Interviewer: The target is a DUF3304 domain-containing protein from Chromobacterium, possibly just one domain of it, and the binder is a 66-residue minibinder.

Target sequence: MWLTVCAGLAACQTPESAKRKLVSATFVNVDPSSQVRFASFDGNSVCSSSGDTCSVWLPEQWQPGRRAIVKWTQDPSPERNADGSKRPPYGPGGTTTRELDHWRDMHDNNRVLLALNVEVPRYASPYDLELVFLPCKRVAVLIDAADIRRVMGNLPGGQEYEAEIRRRLGAAGDCQPPRVGE

Starting binder: MTEREKQVEEIVEFAQKNFGVNLKQINSEDDVEFIIEIPGYPKSEEDYSSLVDEVFEAVQEKIKKQ

Backbone model:
């Protein structure tokens, strides 16, 4: 057991960077080729914007070079297995069946876990955590109010909002790696 | 093949050999970033989280020594 005696030192490094703020944590998927089943940011759950509430503690002060691990699960074909078989119907009264249980067991093999180590973007203060899942297995992390407003604000309705988000994030094209020195 | 491309191949092979995971490069400018792909349903979230952390730590160490 060690004892740190910082008596009388007002500058005994209780850093303001240790202060944290609780913010909402949501994701939106704008990759039309797949569904995102669940997501996390540094081991904290991030919820779909459509219902649940998730939150995460973020440092009040942004620190250059801070990185985070984003994990998410994609299901590229929610209604079909790899063998092409469709999800069987429920039994009478909405009960499960042997065929449906077997199909579901096989369907778990359709999922892909993805993990990406990302640099935490600059923020003046943490406003929310928004993860935007993009085509080509990319993710944008948005925290600062200005960035969230730029990407998520004043969107068209209906199906066009996903395309507009992709355009704002430079992800409207085909899945090709960035070109060096273009 | 450039030296950068050769280094990337060594890192991808390192990850597959030591951890059984697929790494893919997601940029090609001066920075090299990787995404981990693990097909299938996880048997335990703790196993996936610890594997992911170990892979990224080992890859960063490998890059540092190159």

What does the site look like?

Designer: It is an exposed strand, where target Leu113, Leu114, Ala115 and Leu116 form a nonpolar stretch bordered by Lys71, Arg111 and Lys137. The binder's second strand pairs with it through backbone hydrogen bonds, and its second helix lies alongside. Every structure and effect described here is computed, not measured.

Interviewer: Take the starting binder as the template, the best design so far. Do the binder substitutions Glu33→Phe, Pro39→Leu and Tyr41→Phe reduce its hold?

Designer: Yes, the predicted hold is greatly reduced. In the template's loops, Glu33 forms a salt bridge with target Arg67, and Tyr41 rests against target Asp108 and Arg111. Phenylalanine supplies neither the charge nor the hydroxyl, but the mutant cannot be placed reliably, so the cause stays open.

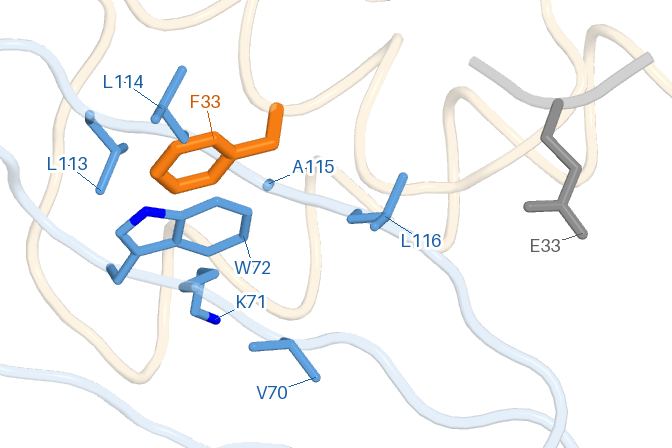
Glu33→Phe overlaid on the template's pose, with the old side chain gray, the new one orange, and target residues including Trp72 and Leu116 blue. In every panel, a dashed line is a polar contact in that particular model; the discussion ignores those that don't recur across predictions.

Interviewer: With Ser28→Pro, Ile36→Val, Ile38→Val and Tyr41→Ser, does the binder hold on any differently?

Designer: Not really; the prediction is about the same, and the template stays. The valines lose side-chain packing but keep the strand's backbone hydrogen bonds to target Ala115 and Leu113. Ser41 gives up the tyrosine's packing, and position 28 has no lasting contact either way. The pose shifts, and binder Asp30 replaces Glu33 as the partner of target Arg67, which may compensate.

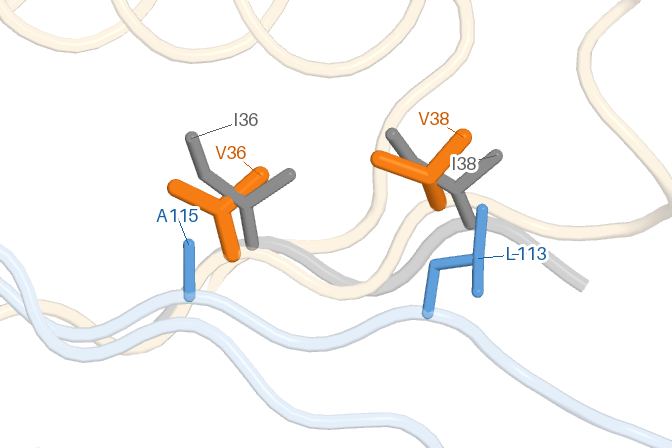
Ile36→Val and Ile38→Val beside target Leu113 and Ala115.

Interviewer: Which way do Ile26→His, Glu33→Lys, Phe34→Leu and Tyr41→Phe shift affinity?

Designer: Downward; predicted affinity drops steeply. Binder Ile26 normally leans on target Leu116, which should suit polar histidine less, and Lys33 would bring a positive charge toward target Arg67. Both are inferences, since no dependable pose emerges.

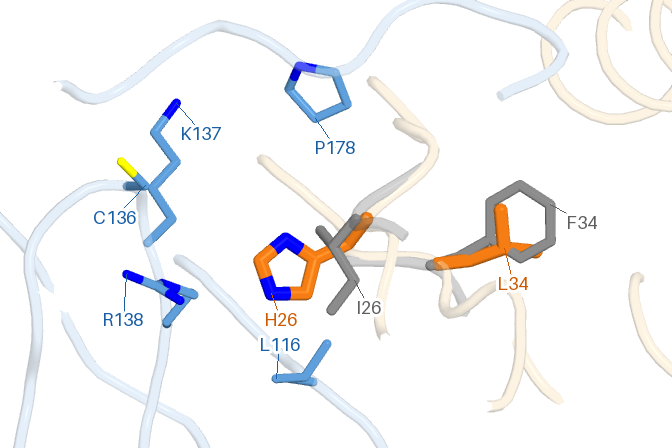
Ile26→His and Phe34→Leu with target Leu116, Lys137 and Arg138.

Interviewer: Would Ile26→Gln, Glu33→Tyr and Val52→Leu hurt how the binder sticks?

Designer: Yes, they are predicted to hurt badly. Val52, on the binder's second helix, fits against target Ile69 and Ala115, where leucine may be too long. The loop substitutions also remove a nonpolar contact and a salt-bridging charge, and the mutant's position is uncertain.

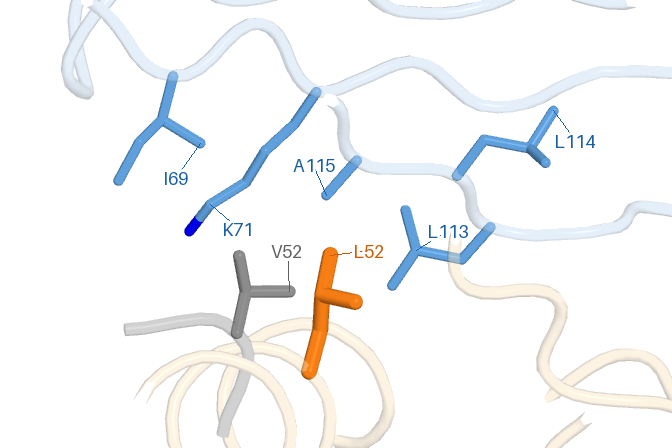
Val52→Leu among target Ile69, Lys71 and Ala115.

Interviewer: What is the net effect of Glu37→Ile, Pro39→Trp and Gly40→Glu?

Designer: A large loss in predicted binding, with no trustworthy pose. Binder Glu37 lies against target Leu114 and forms a salt bridge with target Lys137, which isoleucine cannot do. The other substitutions add bulk at the strand's end, where binder Gly40 hydrogen-bonds to the backbone of target Arg111. Any of them could contribute.

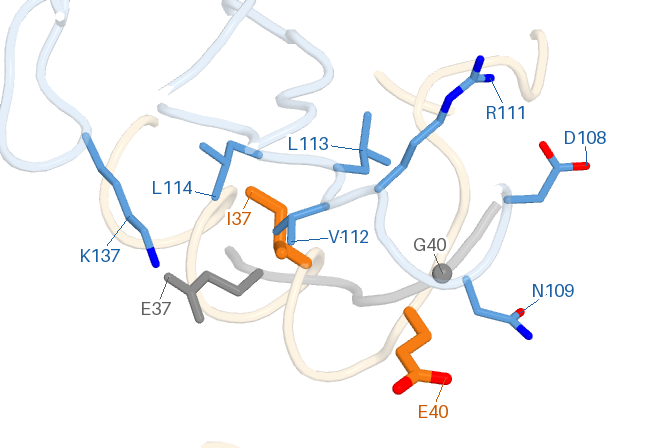
Glu37→Ile and Gly40→Glu on the template's pose, with target Arg111, Leu114 and Lys137.

Interviewer: Do Glu33→Tyr, Val52→Trp and Phe56→Tyr improve complementarity?

Designer: No, modelled binding is far worse. Binder Val52 and Phe56 together cover target Ile69 and Ala115. Tryptophan might overcrowd that patch, and tyrosine might bury a hydroxyl, though no settled complex shows this. Binder Glu33 again loses its charge as well.

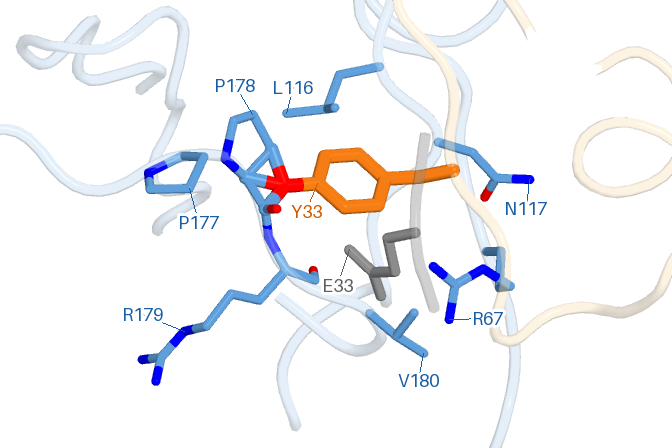
Glu33→Tyr with target Arg67, Leu116 and Asn117.

Interviewer: Do Phe34→Met, Glu37→Asp and Ser49→Ala loosen the hold?

Designer: Yes, the computed hold is much weaker, and the placement is unresolved. Asp37 keeps the charge but may be too short to reach target Lys137, while Ala49 lacks the hydroxyl for a hydrogen bond with target Lys71. Binder Phe34 only grazes the target, though it might support the binder's own fold.

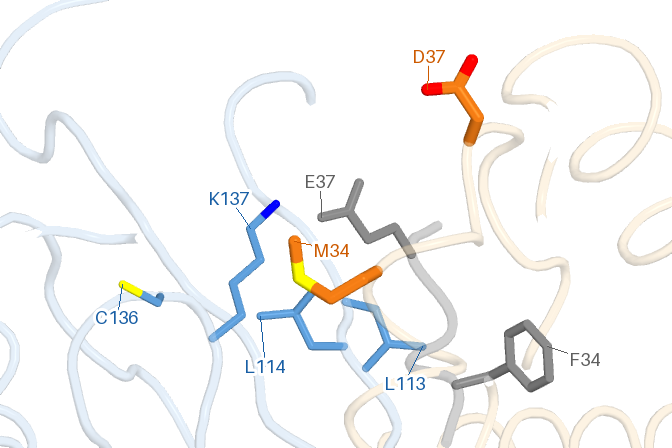
Glu37→Asp and Phe34→Met on the template's pose, with target Leu114 and Lys137.

Interviewer: If we swap in Ile26→Glu, Glu29→Ala and Tyr48→His, does the hold change?

Designer: Yes, the binder is predicted to lose hold. Its Ile26 and Tyr48 sit against target Leu116 and Leu113 respectively, whereas Glu29 makes little contact. More polar side chains plausibly suit those leucines poorly, but there is no reliable pose to check.

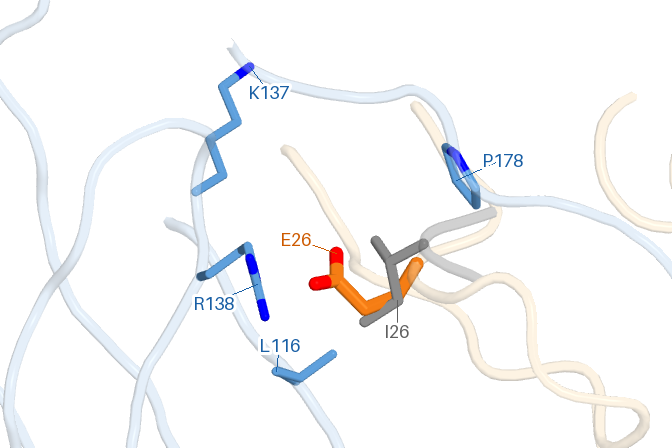
Ile26→Glu near target Leu116, Lys137 and Arg138.

Interviewer: Predict the direction of affinity for Lys24→Glu, Phe34→Ser, Gly40→Asp and Tyr48→Pro.

Designer: Downward; affinity is expected to fall sharply. Binder Lys24 lies near target Lys137, so reversing its charge looks attractive. However, proline may break the second helix, and Asp40 may be repelled by target Asp108. The mutant finds no convincing placement, so any benefit at position 24 is hidden.

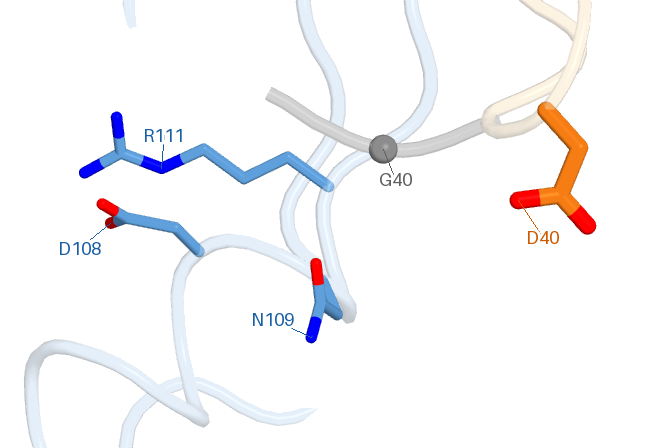
Gly40→Asp on the template's pose, with target Asp108, Asn109 and Arg111.

Interviewer: Would Ser28→Phe, Phe34→Ser, Ile36→Met and Ile38→Val hurt binding?

Designer: Yes, they are predicted to hurt severely, leaving the pose in doubt. Val38 also appears in the neutral mutant, so suspicion falls more on the others. Serine and methionine may stabilize the binder's pairing strand less well than phenylalanine and isoleucine.

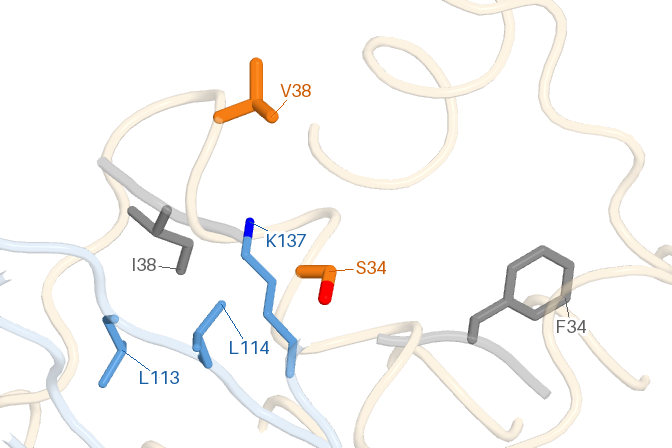
Ile38→Val and Phe34→Ser on the template's pose, with target Leu113, Leu114 and Lys137.

Interviewer: What is the net effect of Ile36→Val, Gly40→Val and Tyr41→Ser?

Designer: A large gain in predicted binding, and this mutant becomes the template. Val40 keeps glycine's backbone hydrogen bond to target Arg111 and adds a side chain that nestles against target Arg111, Val112 and Leu113. Val36 retains its backbone bond to target Ala115, and binder Glu45 gains a hydrogen bond to target Thr73. Some packing is lost, including that of binder positions 36, 41 and 48.

Val36 and Ser41 both occur in the neutral mutant, which suggests that Val40 helps by extending the nonpolar contact along the strand. No mutant tests it alone, however.

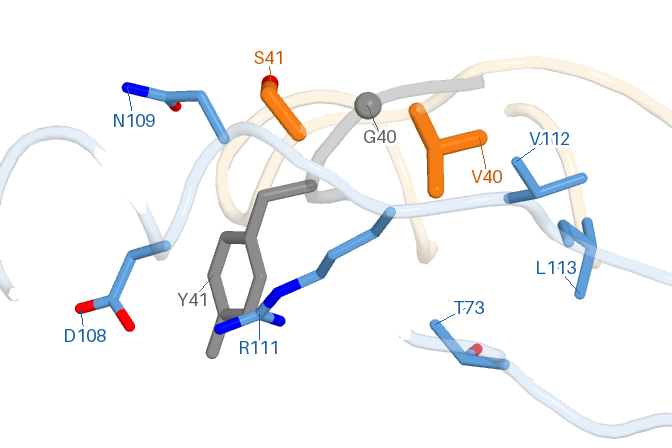
Gly40→Val and Tyr41→Ser with target Asn109, Arg111, Val112 and Leu113.

Interviewer: On this template, do Gln25→Leu, Ile38→Leu, Val40→Gly and Asp53→Glu improve the fit?

Designer: No, predicted binding worsens greatly. Gly40 keeps the backbone bond but loses the valine's packing, and Glu53 fails to keep the aspartate's salt bridge with target Lys71. Leu38 gains contact with target Leu113, and position 25 moves from target Val180 to Pro178. The losses apparently outweigh the gains, consistent with a useful side chain at position 40.

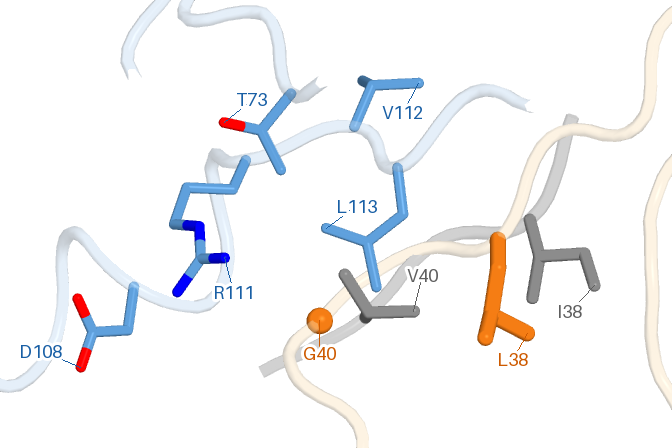
Val40→Gly and Ile38→Leu beside target Arg111, Val112 and Leu113.

Interviewer: Do Ile26→Pro, Ser41→Thr and Val52→Asp reduce the hold?

Designer: Yes, the modelled hold is far weaker, with no clear docking. These positions only brush the target in this template, so lost contacts explain little. Proline may distort the binder's loop, and Asp52 would put a charge near nonpolar target Leu113 and Ala115.

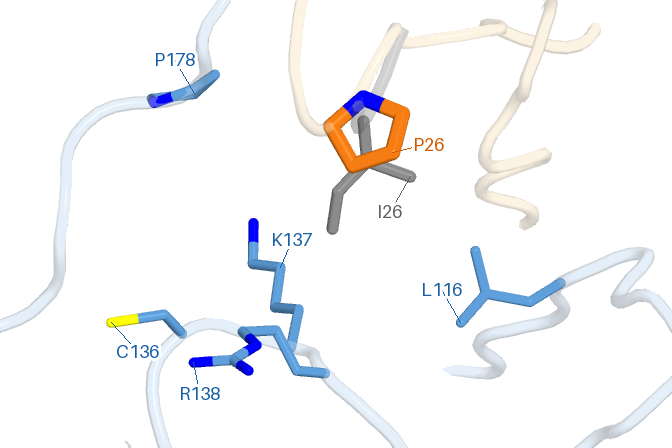
Ile26→Pro on the template's pose, with target Leu116, Cys136 and Lys137.

Interviewer: Where does affinity go with Gln25→Ala, Glu37→Gln, Ile38→Met and Asp53→Lys?

Designer: Downward; predicted affinity drops. Gln37 makes a hydrogen bond with target Lys137 in place of the salt bridge, Lys53 cannot pair with target Lys71, and Ala25 loses contact with target Val180. Met38 does reach target Leu113, and binder Glu45 takes over target Lys71, but the pose shifts and binder Val40 loses its backbone bond. Removing acids beside the target's lysines may be part of the cost.

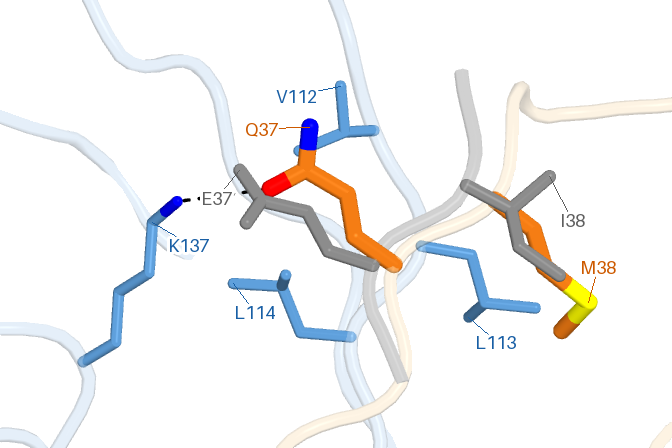
Glu37→Gln and Ile38→Met with target Leu113, Leu114 and Lys137.

Interviewer: Would Phe34→Arg, Glu37→Leu, Pro39→Asn and Ser49→Ala hurt how it sticks?

Designer: Yes, they are expected to hurt a great deal. Leu37 and Ala49 lack the polar groups that engage target Lys137 and Lys71. Binder Phe34 and Pro39 scarcely meet the target but may shape the strand. Without a credible pose, these possibilities remain guesses.

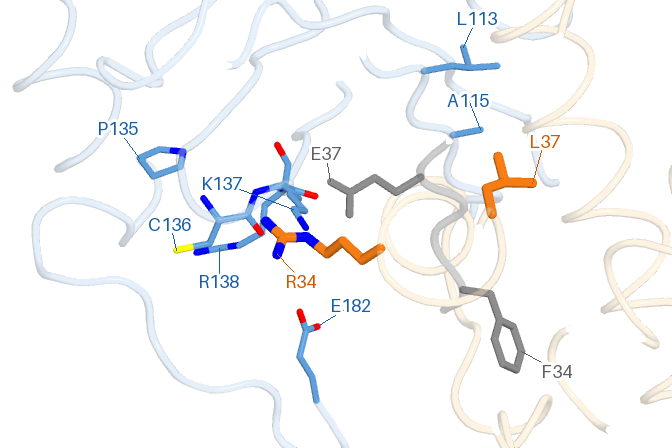
Phe34→Arg and Glu37→Leu on the template's pose, with target Leu113, Ala115 and Lys137.

Interviewer: What is the net effect of Lys24→Val, Ile35→Val, Ile38→Val and Tyr48→Phe?

Designer: A net gain in predicted binding, and this mutant is now the template. Where Tyr48 only skims target Leu113, Phe48 settles against target Lys71, Leu113, Leu114 and Ala115, perhaps because the ring is easier to bury without its hydroxyl. Val24, on the first strand, gains contact with target Lys137 and removes a like charge from its vicinity. Val35 and Val38 preserve the isoleucines' contacts.

Binder Val52 also packs more fully, while some polar contacts disappear, including that between binder Glu45 and target Thr73. The credit belongs to the substitutions as a group.

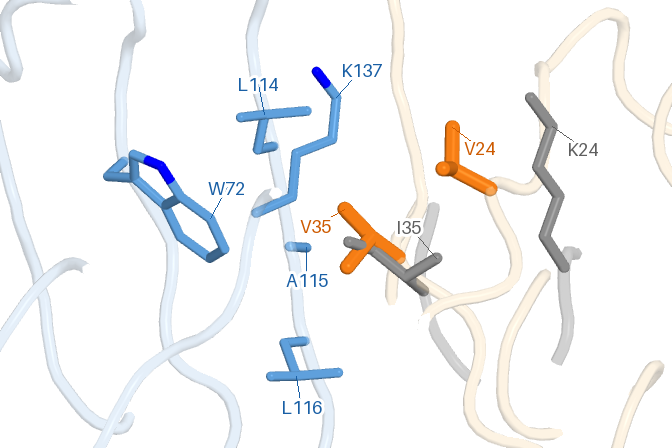
Ile35→Val and Lys24→Val with target Leu114, Leu116 and Lys137.

Interviewer: Do Glu9→Lys, Val35→Ile, Val40→Gly and Phe48→Tyr improve complementarity?

Designer: No, computed binding is far worse. Gly40 loses both the packing and the backbone bond to target Arg111, Tyr48 retains only target Leu113, and binder Val24 leaves target Lys137. Position 9 stays out of the interface and position 35 keeps its partners, so positions 40 and 48 are the likelier causes.

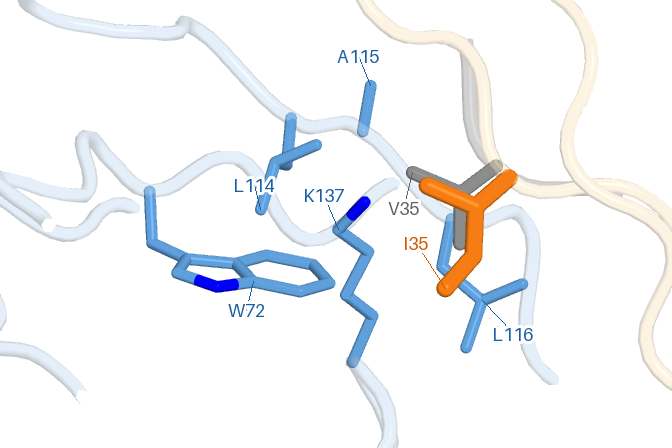
Val35→Ile beside target Leu114, Leu116 and Lys137.

Interviewer: Which design comes out best overall?

Designer: The one carrying Lys24→Val, Ile35→Val, Ile36→Val, Ile38→Val, Gly40→Val, Tyr41→Ser and Tyr48→Phe. It is predicted to bind far better than the start, with a confidently modelled interface.

Final binder: MTEREKQVEEIVEFAQKNFGVNLVQINSEDDVEFVVEVPVSPKSEEDFSSLVDEVFEAVQEKIKKQ

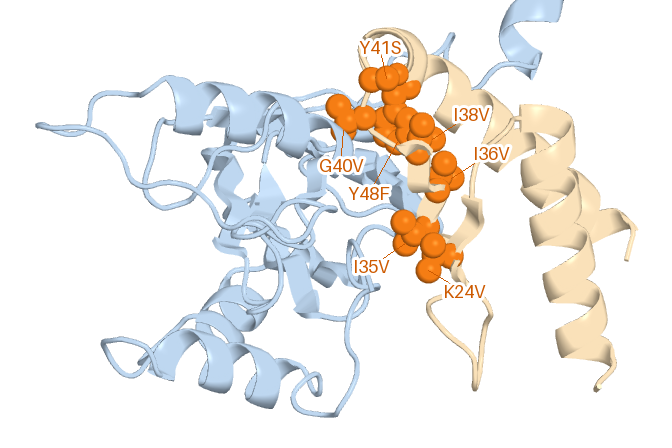
The final complex, with the target pale blue, the binder pale orange, and side chains that differ from the start as orange spheres.

Interviewer: So what does this target want from a binder?

Designer: The predictions favor backbone pairing from binder positions 36, 38 and 40 to target Ala115, Leu113 and Arg111. Valine serves at each, and at 40 it adds packing that glycine cannot. They also favor compact nonpolar side chains at binder positions 24, 26 and 35, against the patch formed by target Leu114, Leu116 and Lys137, with glutamate at 37 to pair with that lysine.

On the binder's helix, they favor phenylalanine at 48 and 56 with valine at 52, covering target Ile69, Leu113 and Ala115, and serine at 49 to hydrogen-bond with target Lys71.

They disfavor glycine or an acid at 40, bulk or charge at 52, polar residues or proline at 26, and replacing Glu37. Mutants altering binder Glu33, Phe34, Pro39 or Asp53 also fare poorly, though the final contacts do not explain why. Because every mutant combines substitutions, each of these preferences is an inference.